# Side-chain replacements in a minibinder against a DUF218 protein

The starting design is a 65-residue minibinder modelled against a DUF218 domain-containing protein from Pseudomonadota.

Target: MKCLGVLSHLMSKDCILDDESVARSKLAIEQFSKDEYEFLITIGWAYRPDCATPISDVVRNFILENSEINESSIISLTSSRDTVGDAYYCLEYLHNLSMDEMHIVTSDYHVERVELIFNKIFNKFLSVKVIGASTEASNDASTLLHEKQSIDAFNDTFAQSDFSTINSIFSTLATKHPFYNGEIYPKILF

Starting design: MTENEKFLIALLEYFKENGLNEPEVIAIGRSVAFVRVDGEELHHRYVDGKVQKMTKRETKAYIYR

Modelled complex:
């Protein structure tokens, strides 16, 4: 069995998806119709102080408004704050299901970083396939530098981490990742 | 003039106005540039036609995003 996921990019203060989030969502809609998936996951928290809605819910609503996908087929995960959290919270949801594989839609420039992170965290639990939507950002030098800096930060932060269990991955986020350990955003608690 | 050209011009004016010694633009995009000055490497963002230097905490948050 397999599921599909779409990773969020950004939205406006009016909770309207940016062009890149729309491109990812349209590819996810297309991909969901081309293959047999148990469900579609949208993921991301209410990251904007001026928009109370989690971006996962905004993406879900976009998909419902722009496709024939049933409401019951879309799972919205609202706790993830970045790509590492995307992998953790997807795994936390999926690990007790009879799921063998997850396909993941993101932006083309982001495929390498998503593959690195999801393969590391999913480990032996699930297999992963990443699918890139074409973006104008793939030609932007600061976008490409950001991806490199983020990969280096991921490797440096988690070089000695124990990813063998769901609990050990959670503990690693809650102690080492600045988005989850209280340094930048509030510390996550069990 | 493209948005990238507007940003570069604004960034150069920002360096001049602040008297920064030998700034180096490591990378520049449509809305964010990575800049080294006096051994410090920080992102700078372009918002409403103005350059804003990001703090070390903001730069870290951007990098981990």
């Amino acid at each position: 069995m397999k599921c599909l996921g779409v990773l969020s990019h950004l939205m406006s203060k009016d909770c309207i998806l940016d062009d890149e989030s729309v491109a990812r969502s349209k590819l996810a809609i297309e991909q969901f119709s081309k293959d047999e998936y148990e469900f579609l996951i949208t993921i991301g928290w209410a990251y904007r102080p001026d928009c109370a809605t989690p971006i996962s819910d905004v993406v879900r609503n976009f998909i419902l408004e722009n496709s024939e996908i049933n409401e019951s087929s879309i799972i919205s995960l609202t706790s993830s704050r970045d790509t590492v959290g995307d992998a953790y919270y997807c795994l936390e949801y999926l690990h007790n299901l009879s799921m063998d594989e997850m396909h993941i839609v993101t932006s083309d420039y982001h495929v390498e970083r998503v593959e690195l992170i999801f393969n590391k965290i999913f480990n032996k639990f699930l297999s992963v396939k990443v699918i890139g939507a074409s973006t104008e950002a793939s030609n932007d030098a600061s976008t490409l530098l950001h991806e490199k800096q983020s990969i280096d930060a991921f490797n440096d932060t988690f070089a000695q981490s124990d990813f063998s269990t769901i609990n050990s991955i959670f503990s690693t986020l809650a102690t080492k990742h600045p988005f989850y350990n209280g340094e930048i955003y509030p510390k996550i608690l069990f | 003039m493209t948005e990238n050209e507007k940003f570069l011009i604004a960034l150069l004016e920002y360096f001049k106005e602040n008297g920064l010694n030998e700034p180096e633009v490591i990378a520049i995009g449509r809305s964010v540039a990575f800049v080294r000055v006096d051994g410090e490497e920080l992102h700078h963002r372009y918002v409403d036609g103005k350059v804003q230097k990001m703090t070390k905490r903001e730069t870290k948050a951007y990098i981990y995003r």

The binder's strands and an adjoining loop lie against target Asp140, Leu145 and Gln149. Its second helix and C-terminus, from Arg57 to Arg65, run past target Ile184, Pro178, Phe179 and His146.

All structures and outcomes here are computed predictions, and none has been measured. Every replacement is in the binder, and each variant is compared with its parent, the best design so far.

## Ile28→Val and Arg65→Gln

Ile28 grazes target Ala141 and Ser142, while the backbone of Arg65 hydrogen-bonds to target Arg113, His146 and Ser150. Predicted affinity is essentially unchanged. Val28 remains peripheral and Gln65 keeps only the Arg113 bond, suggesting that neither original side chain is essential. The parent stays.

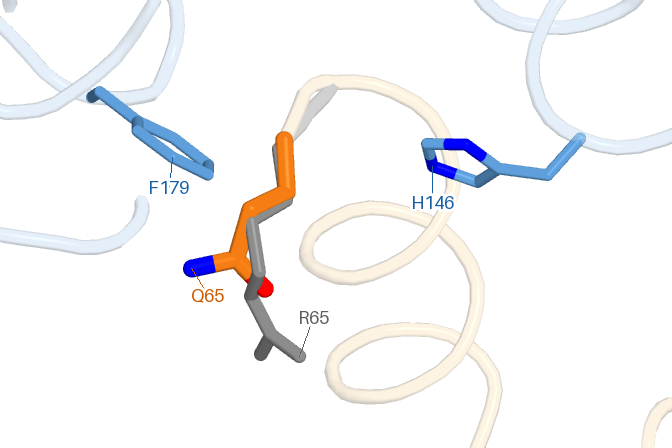
Arg65→Gln near target His146 and Phe179, with the old side chain gray, the new one orange and target residues blue. Throughout, dashed lines are the polar contacts of just the one model drawn; the discussion ignores those that don't recur across predictions.

## Leu20→Glu and Arg57→His

Leu20, in a loop, has no steady target contact. Arg57 packs on target Ile184 and hydrogen-bonds to the backbone of Glu183 and Ile184. Predicted affinity rises, and both replacements are carried forward. His57 keeps only the packing and Glu20 makes no steady contact, so the interface does not explain the gain.

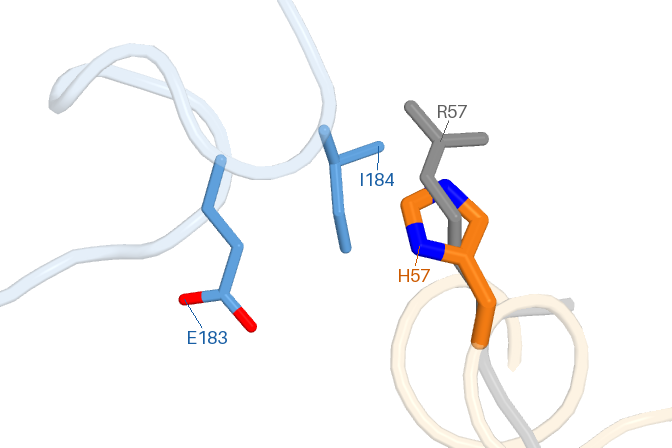
Arg57→His beside target Glu183 and Ile184.

## Ala27→Trp and Tyr62→His

Ala27, on the first strand, packs on target Ala141 and Leu145. Tyr62 rests on target His146 and bonds to it through its backbone. The pair is predicted to be very damaging and is dropped. His62 keeps those contacts, while Trp27 trades Ala141 for Ser142. Binder Val32 loses a backbone bond to Ser142 and binder Phe34 leaves Leu145. The bulky indole may displace the strands, but either replacement could be responsible.

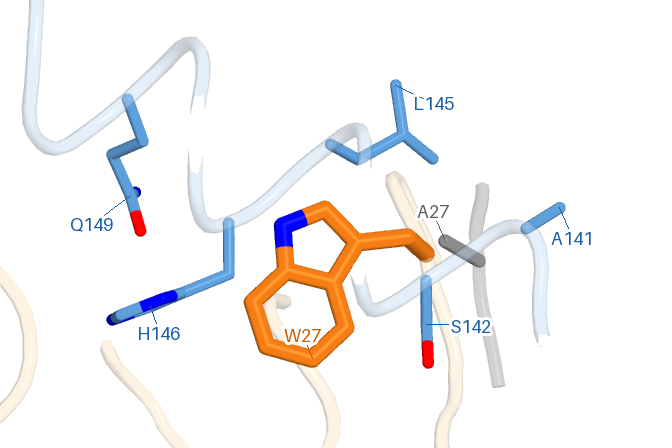
Ala27→Trp among target Ala141, Ser142, Leu145, His146 and Gln149.

## Ala27→Ile and Ala61→Gly

Ala27 sits against target Ala141 and Leu145, and Ala61, in the second helix, against target Ile184. The changes are predicted to be tolerated, without displacing the parent. Ile27 additionally reaches Ser142 and binder Arg30 gains target Glu136, while Gly61 only brushes the surface. Gains and losses may cancel.

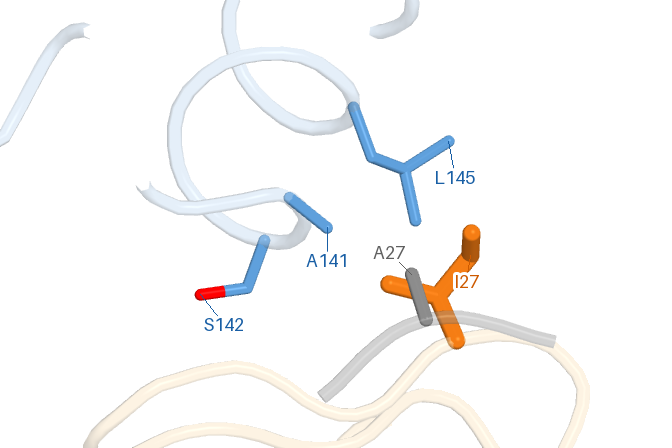
Ala27→Ile with target Ala141, Ser142 and Leu145.

## Arg30→Ile and Tyr64→His

The loop residue Arg30 bonds through its backbone to target Asp140. Tyr64 packs on target Ala153, His177, Pro178 and Phe179 and hydrogen-bonds to Thr157. Predicted affinity falls sharply, so the parent stands. Ile30 retains the backbone bond, but His64 loses Ala153 and Thr157. The shorter ring probably underfills this pocket, though removing a positive charge near Asp140 may also matter.

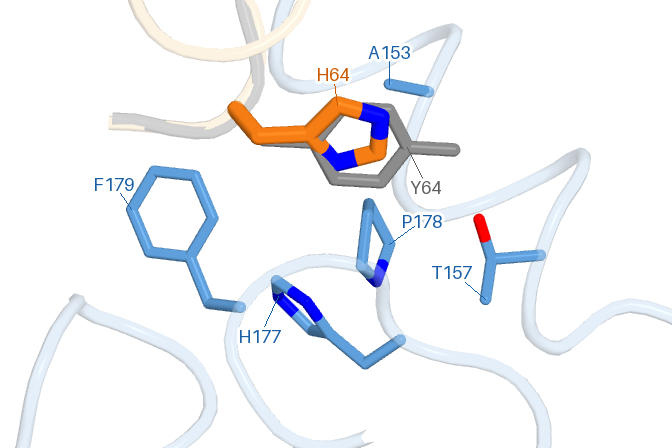
Tyr64→His with target Ala153, Thr157, His177, Pro178 and Phe179.

## Phe34→Tyr and Arg65→Met

Phe34, on the second strand, packs on target Leu145, and the Arg65 backbone bonds to target Arg113 and His146. This combination is predicted to be advantageous and becomes the parent. Both new residues reproduce the old contacts. Removing a positive charge near Arg113 could help, as could the added hydroxyl, but the two effects are not separated.

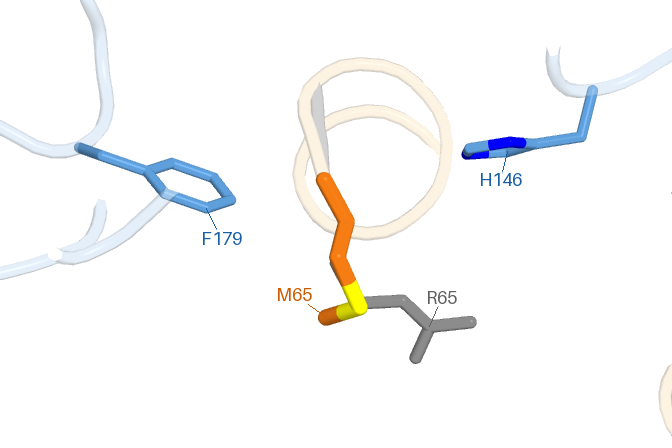
Arg65→Met near target His146 and Phe179.

## Gly29→Asp and Met65→Asn

The backbone of Gly29, in a loop, bonds to target Ser142, and that of Met65 to target Arg113 and His146. A large decrease in predicted affinity follows, and neither change is kept. Asn65 preserves its bonds and adds packing on Phe179. Asp29 loses its bond, and binder His43 loses one to target Gln149. The loop may need glycine's small size or backbone freedom.

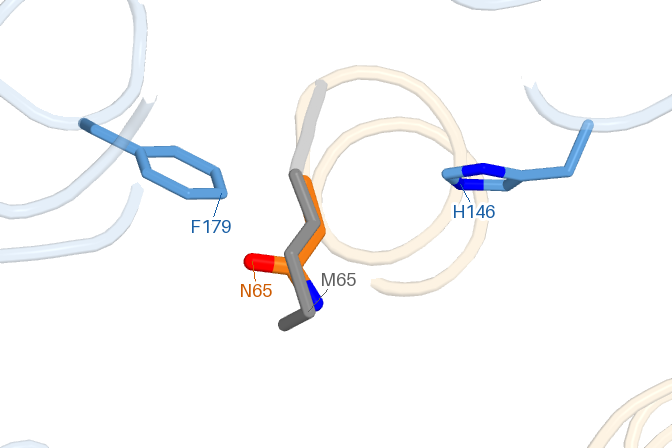
Met65→Asn near target His146 and Phe179.

## His43→Arg and Glu58→Asp

His43, on the third strand, hydrogen-bonds to target Gln149, while helical Glu58 has no steady target contact. Predicted affinity drops steeply, leaving the parent in place. Arg43 still bonds to Gln149, but binder Ala27 loses target Leu145. A flexible chain may substitute poorly for a ring, or aspartate may weaken the helix.

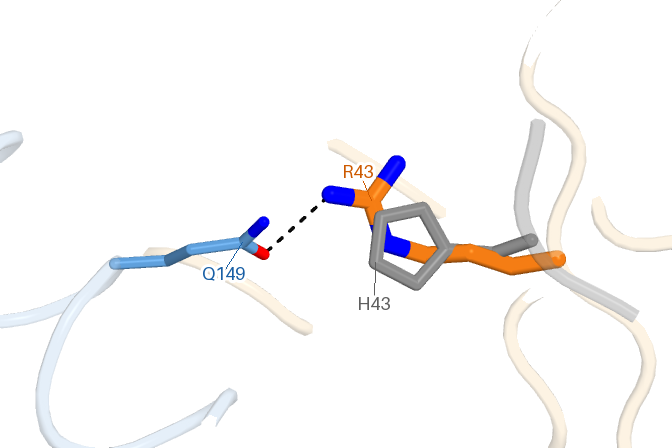
His43→Arg beside target Gln149.

## Met65→Gln

Met65 meets target Arg113 and His146 through its backbone. Predicted affinity holds about level, and methionine stays. Gln65 keeps the Arg113 bond, loses the one to His146 and packs on Phe179. This terminal position seems permissive, plausibly because its hydrogen bonds come from the main chain.

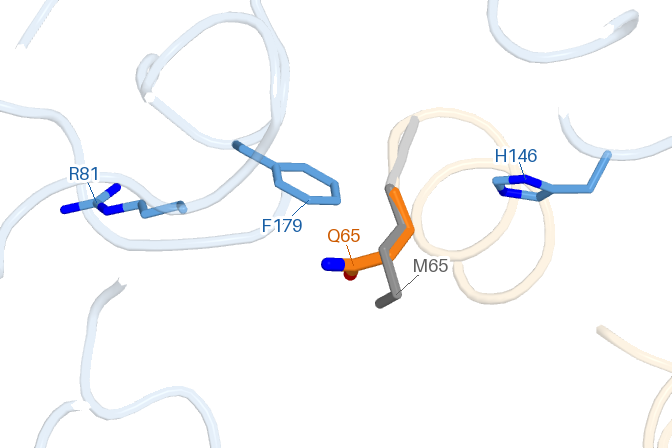
Met65→Gln with target Arg81, His146 and Phe179.

## Gly29→Trp and Arg30→Lys

These loop neighbours make backbone bonds to target Ser142 and Asp140, respectively. The model predicts severe damage, and the variant is set aside. Trp29 packs on target Ser142, Thr143 and His146 and bonds to Thr143, while Lys30 moves to target His9 and Leu10. Both original bonds disappear, along with binder contacts to Leu145, Gln149 and Thr157. Accommodating tryptophan probably shifts the binder.

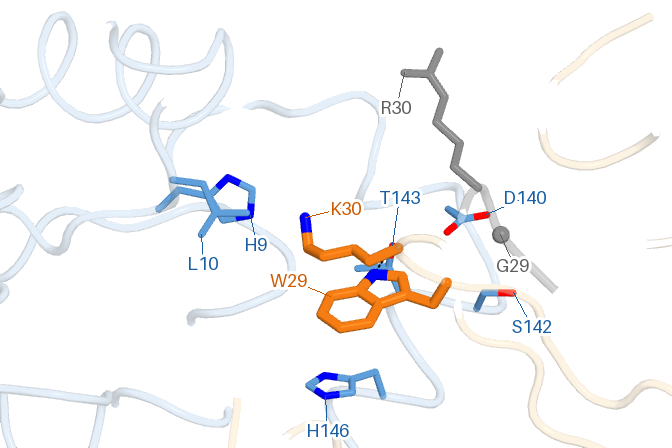
Gly29→Trp and Arg30→Lys with target His9, Leu10, Asp140, Ser142, Thr143 and His146, the parent overlaid on the variant's pose.

## Arg30→Tyr and Tyr62→Val

Arg30 holds target Asp140 through its backbone, and Tyr62 both packs on and bonds to target His146. Predicted affinity decreases greatly, and the parent is retained. The variant cannot be placed reliably on the target, so its contacts are unknown. Valine lacks a ring and suits helices poorly, which is one possible cause.

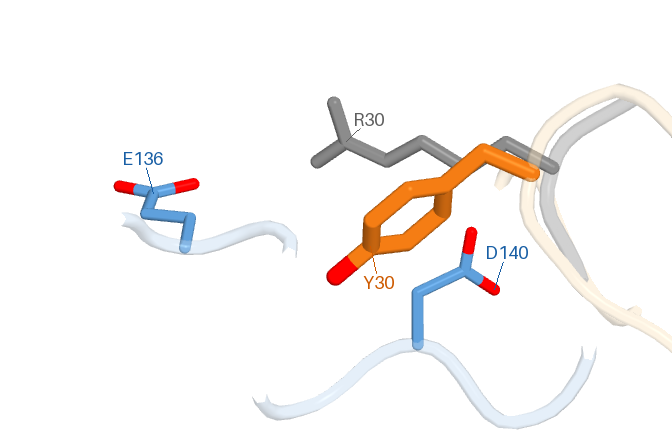
Arg30→Tyr with target Glu136 and Asp140.

## Ala61→Val and Ile63→Gln

In the second helix, Ala61 touches target Ile184, while Ile63 packs on target Gln149 and bonds through its backbone to Ser150. Together the replacements are predicted to be highly damaging and are discarded. Val61 adds Phe179, but Gln63 loses the Gln149 packing, and binder Lys60, Tyr64 and Met65 each give up contact. Crowding by valine or the loss of isoleucine's nonpolar surface could unseat the helix.

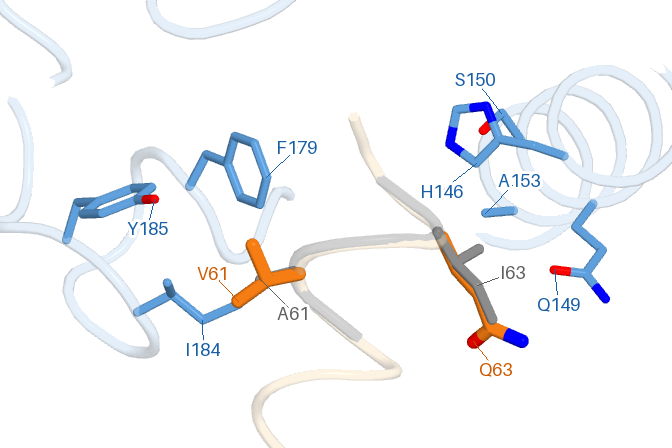
Ile63→Gln and Ala61→Val with target His146, Gln149, Ser150, Ala153, Phe179, Ile184 and Tyr185.

## Tyr62→His

Tyr62 lies against target His146, with a backbone bond to the same residue. Predicted affinity falls markedly, so tyrosine stays. His62 keeps both interactions, leaving the loss unexplained by contacts alone, although the larger ring may cover His146 better. This replacement could by itself account for the earlier decline alongside Ala27→Trp.

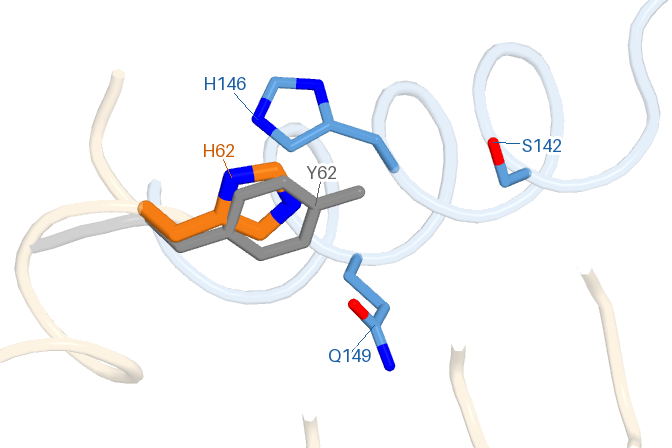
Tyr62→His with target Ser142, His146 and Gln149.

## His43→Tyr

His43 reaches target Gln149 with a hydrogen bond. Predicted affinity increases greatly, and this variant becomes the parent. Tyr43 keeps the bond and also packs on Gln149. Binder Ile28 gains a backbone-to-backbone bond with target Ser142 and Arg30 engages target Glu136, though Lys60 and Tyr64 lose some packing. A rigid ring with a polar tip probably seats the strands better.

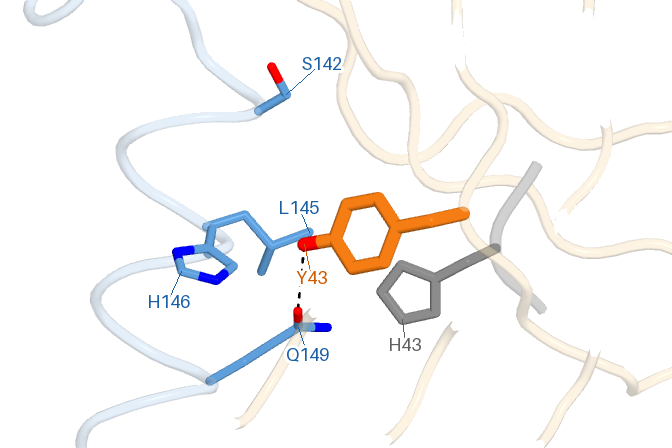
His43→Tyr with target Ser142, Leu145, His146 and Gln149.

## Gly29→Asp and Lys60→Gln

Gly29 bonds through its backbone to target Ser142. Lys60 packs on target Pro178 and forms a salt bridge with Glu183. The result is a steep fall in predicted affinity, and the parent stands. Both new residues only skim the target, and binder Ala27 loses Ala141 and Leu145. Neutral glutamine cannot make the salt bridge, and aspartate again seems to disturb the loop, so both may contribute.

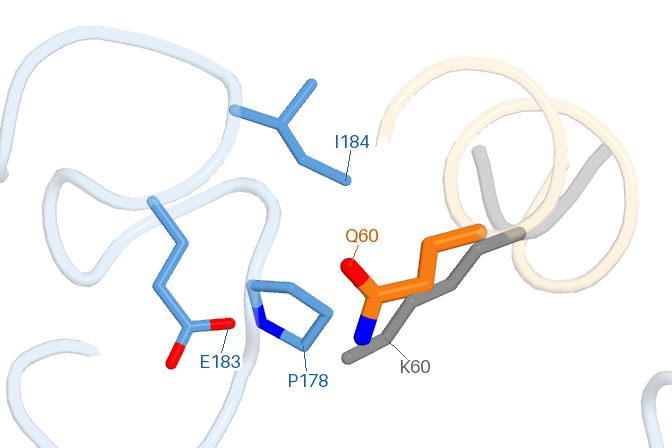
Lys60→Gln with target Pro178, Glu183 and Ile184.

## Tyr43→Leu

Tyr43 both packs on and hydrogen-bonds to target Gln149. Leucine is predicted to be strongly damaging and is not adopted. Leu43 makes no steady contact, and binder Ile28 and Gly29 lose backbone bonds to target Ser142. Hydrophobicity alone appears insufficient without tyrosine's reach and hydroxyl.

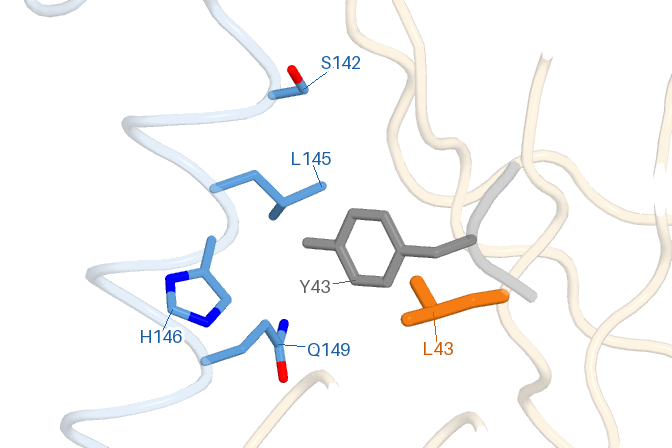
Tyr43→Leu with target Ser142, Leu145, His146 and Gln149.

## The resulting design

The best design carries Leu20→Glu, Phe34→Tyr, His43→Tyr, Arg57→His and Arg65→Met. Its predicted affinity is far above that of the start, and its interface is modelled with confidence.

Final design: MTENEKFLIALLEYFKENGENEPEVIAIGRSVAYVRVDGEELYHRYVDGKVQKMTKHETKAYIYM

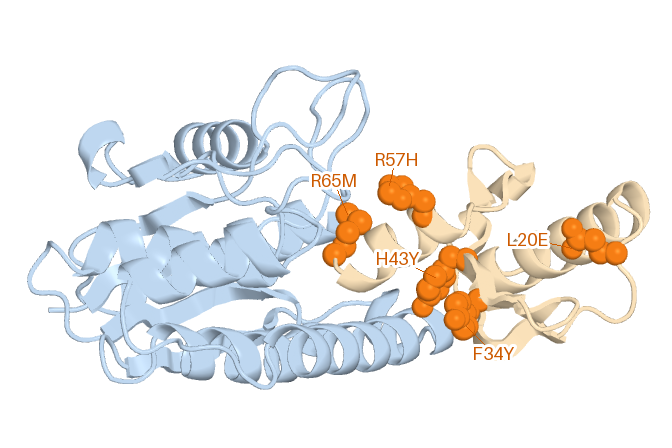
The final complex, with the target pale blue, the binder pale orange and side chains that differ from the start as orange spheres.

## What the predictions favor

The clearest preferences are for tyrosine at binder position 43, packing on and bonding to target Gln149, and at position 62, against target His146. Histidine does much worse at both, as does leucine at 43.

Evidence from paired replacements is less direct. It favors Gly29 in a stretch whose backbone bonds to target Ser142, with Arg30 beside target Glu136 and Asp140. Along the helix it favors positive Lys60 opposite target Glu183, small Ala61 on Ile184, nonpolar Ile63 on Gln149, and Tyr64 spanning the pocket from Phe179 to Thr157. Binder Ala27 and an aromatic residue at 34 cover target Leu145, while position 65 accepts methionine or glutamine.

The predictions argue against adding bulk or negative charge at position 29, shrinking the interface tyrosines, or gaining local contacts at the expense of the backbone bonds that appear to hold the binder in place.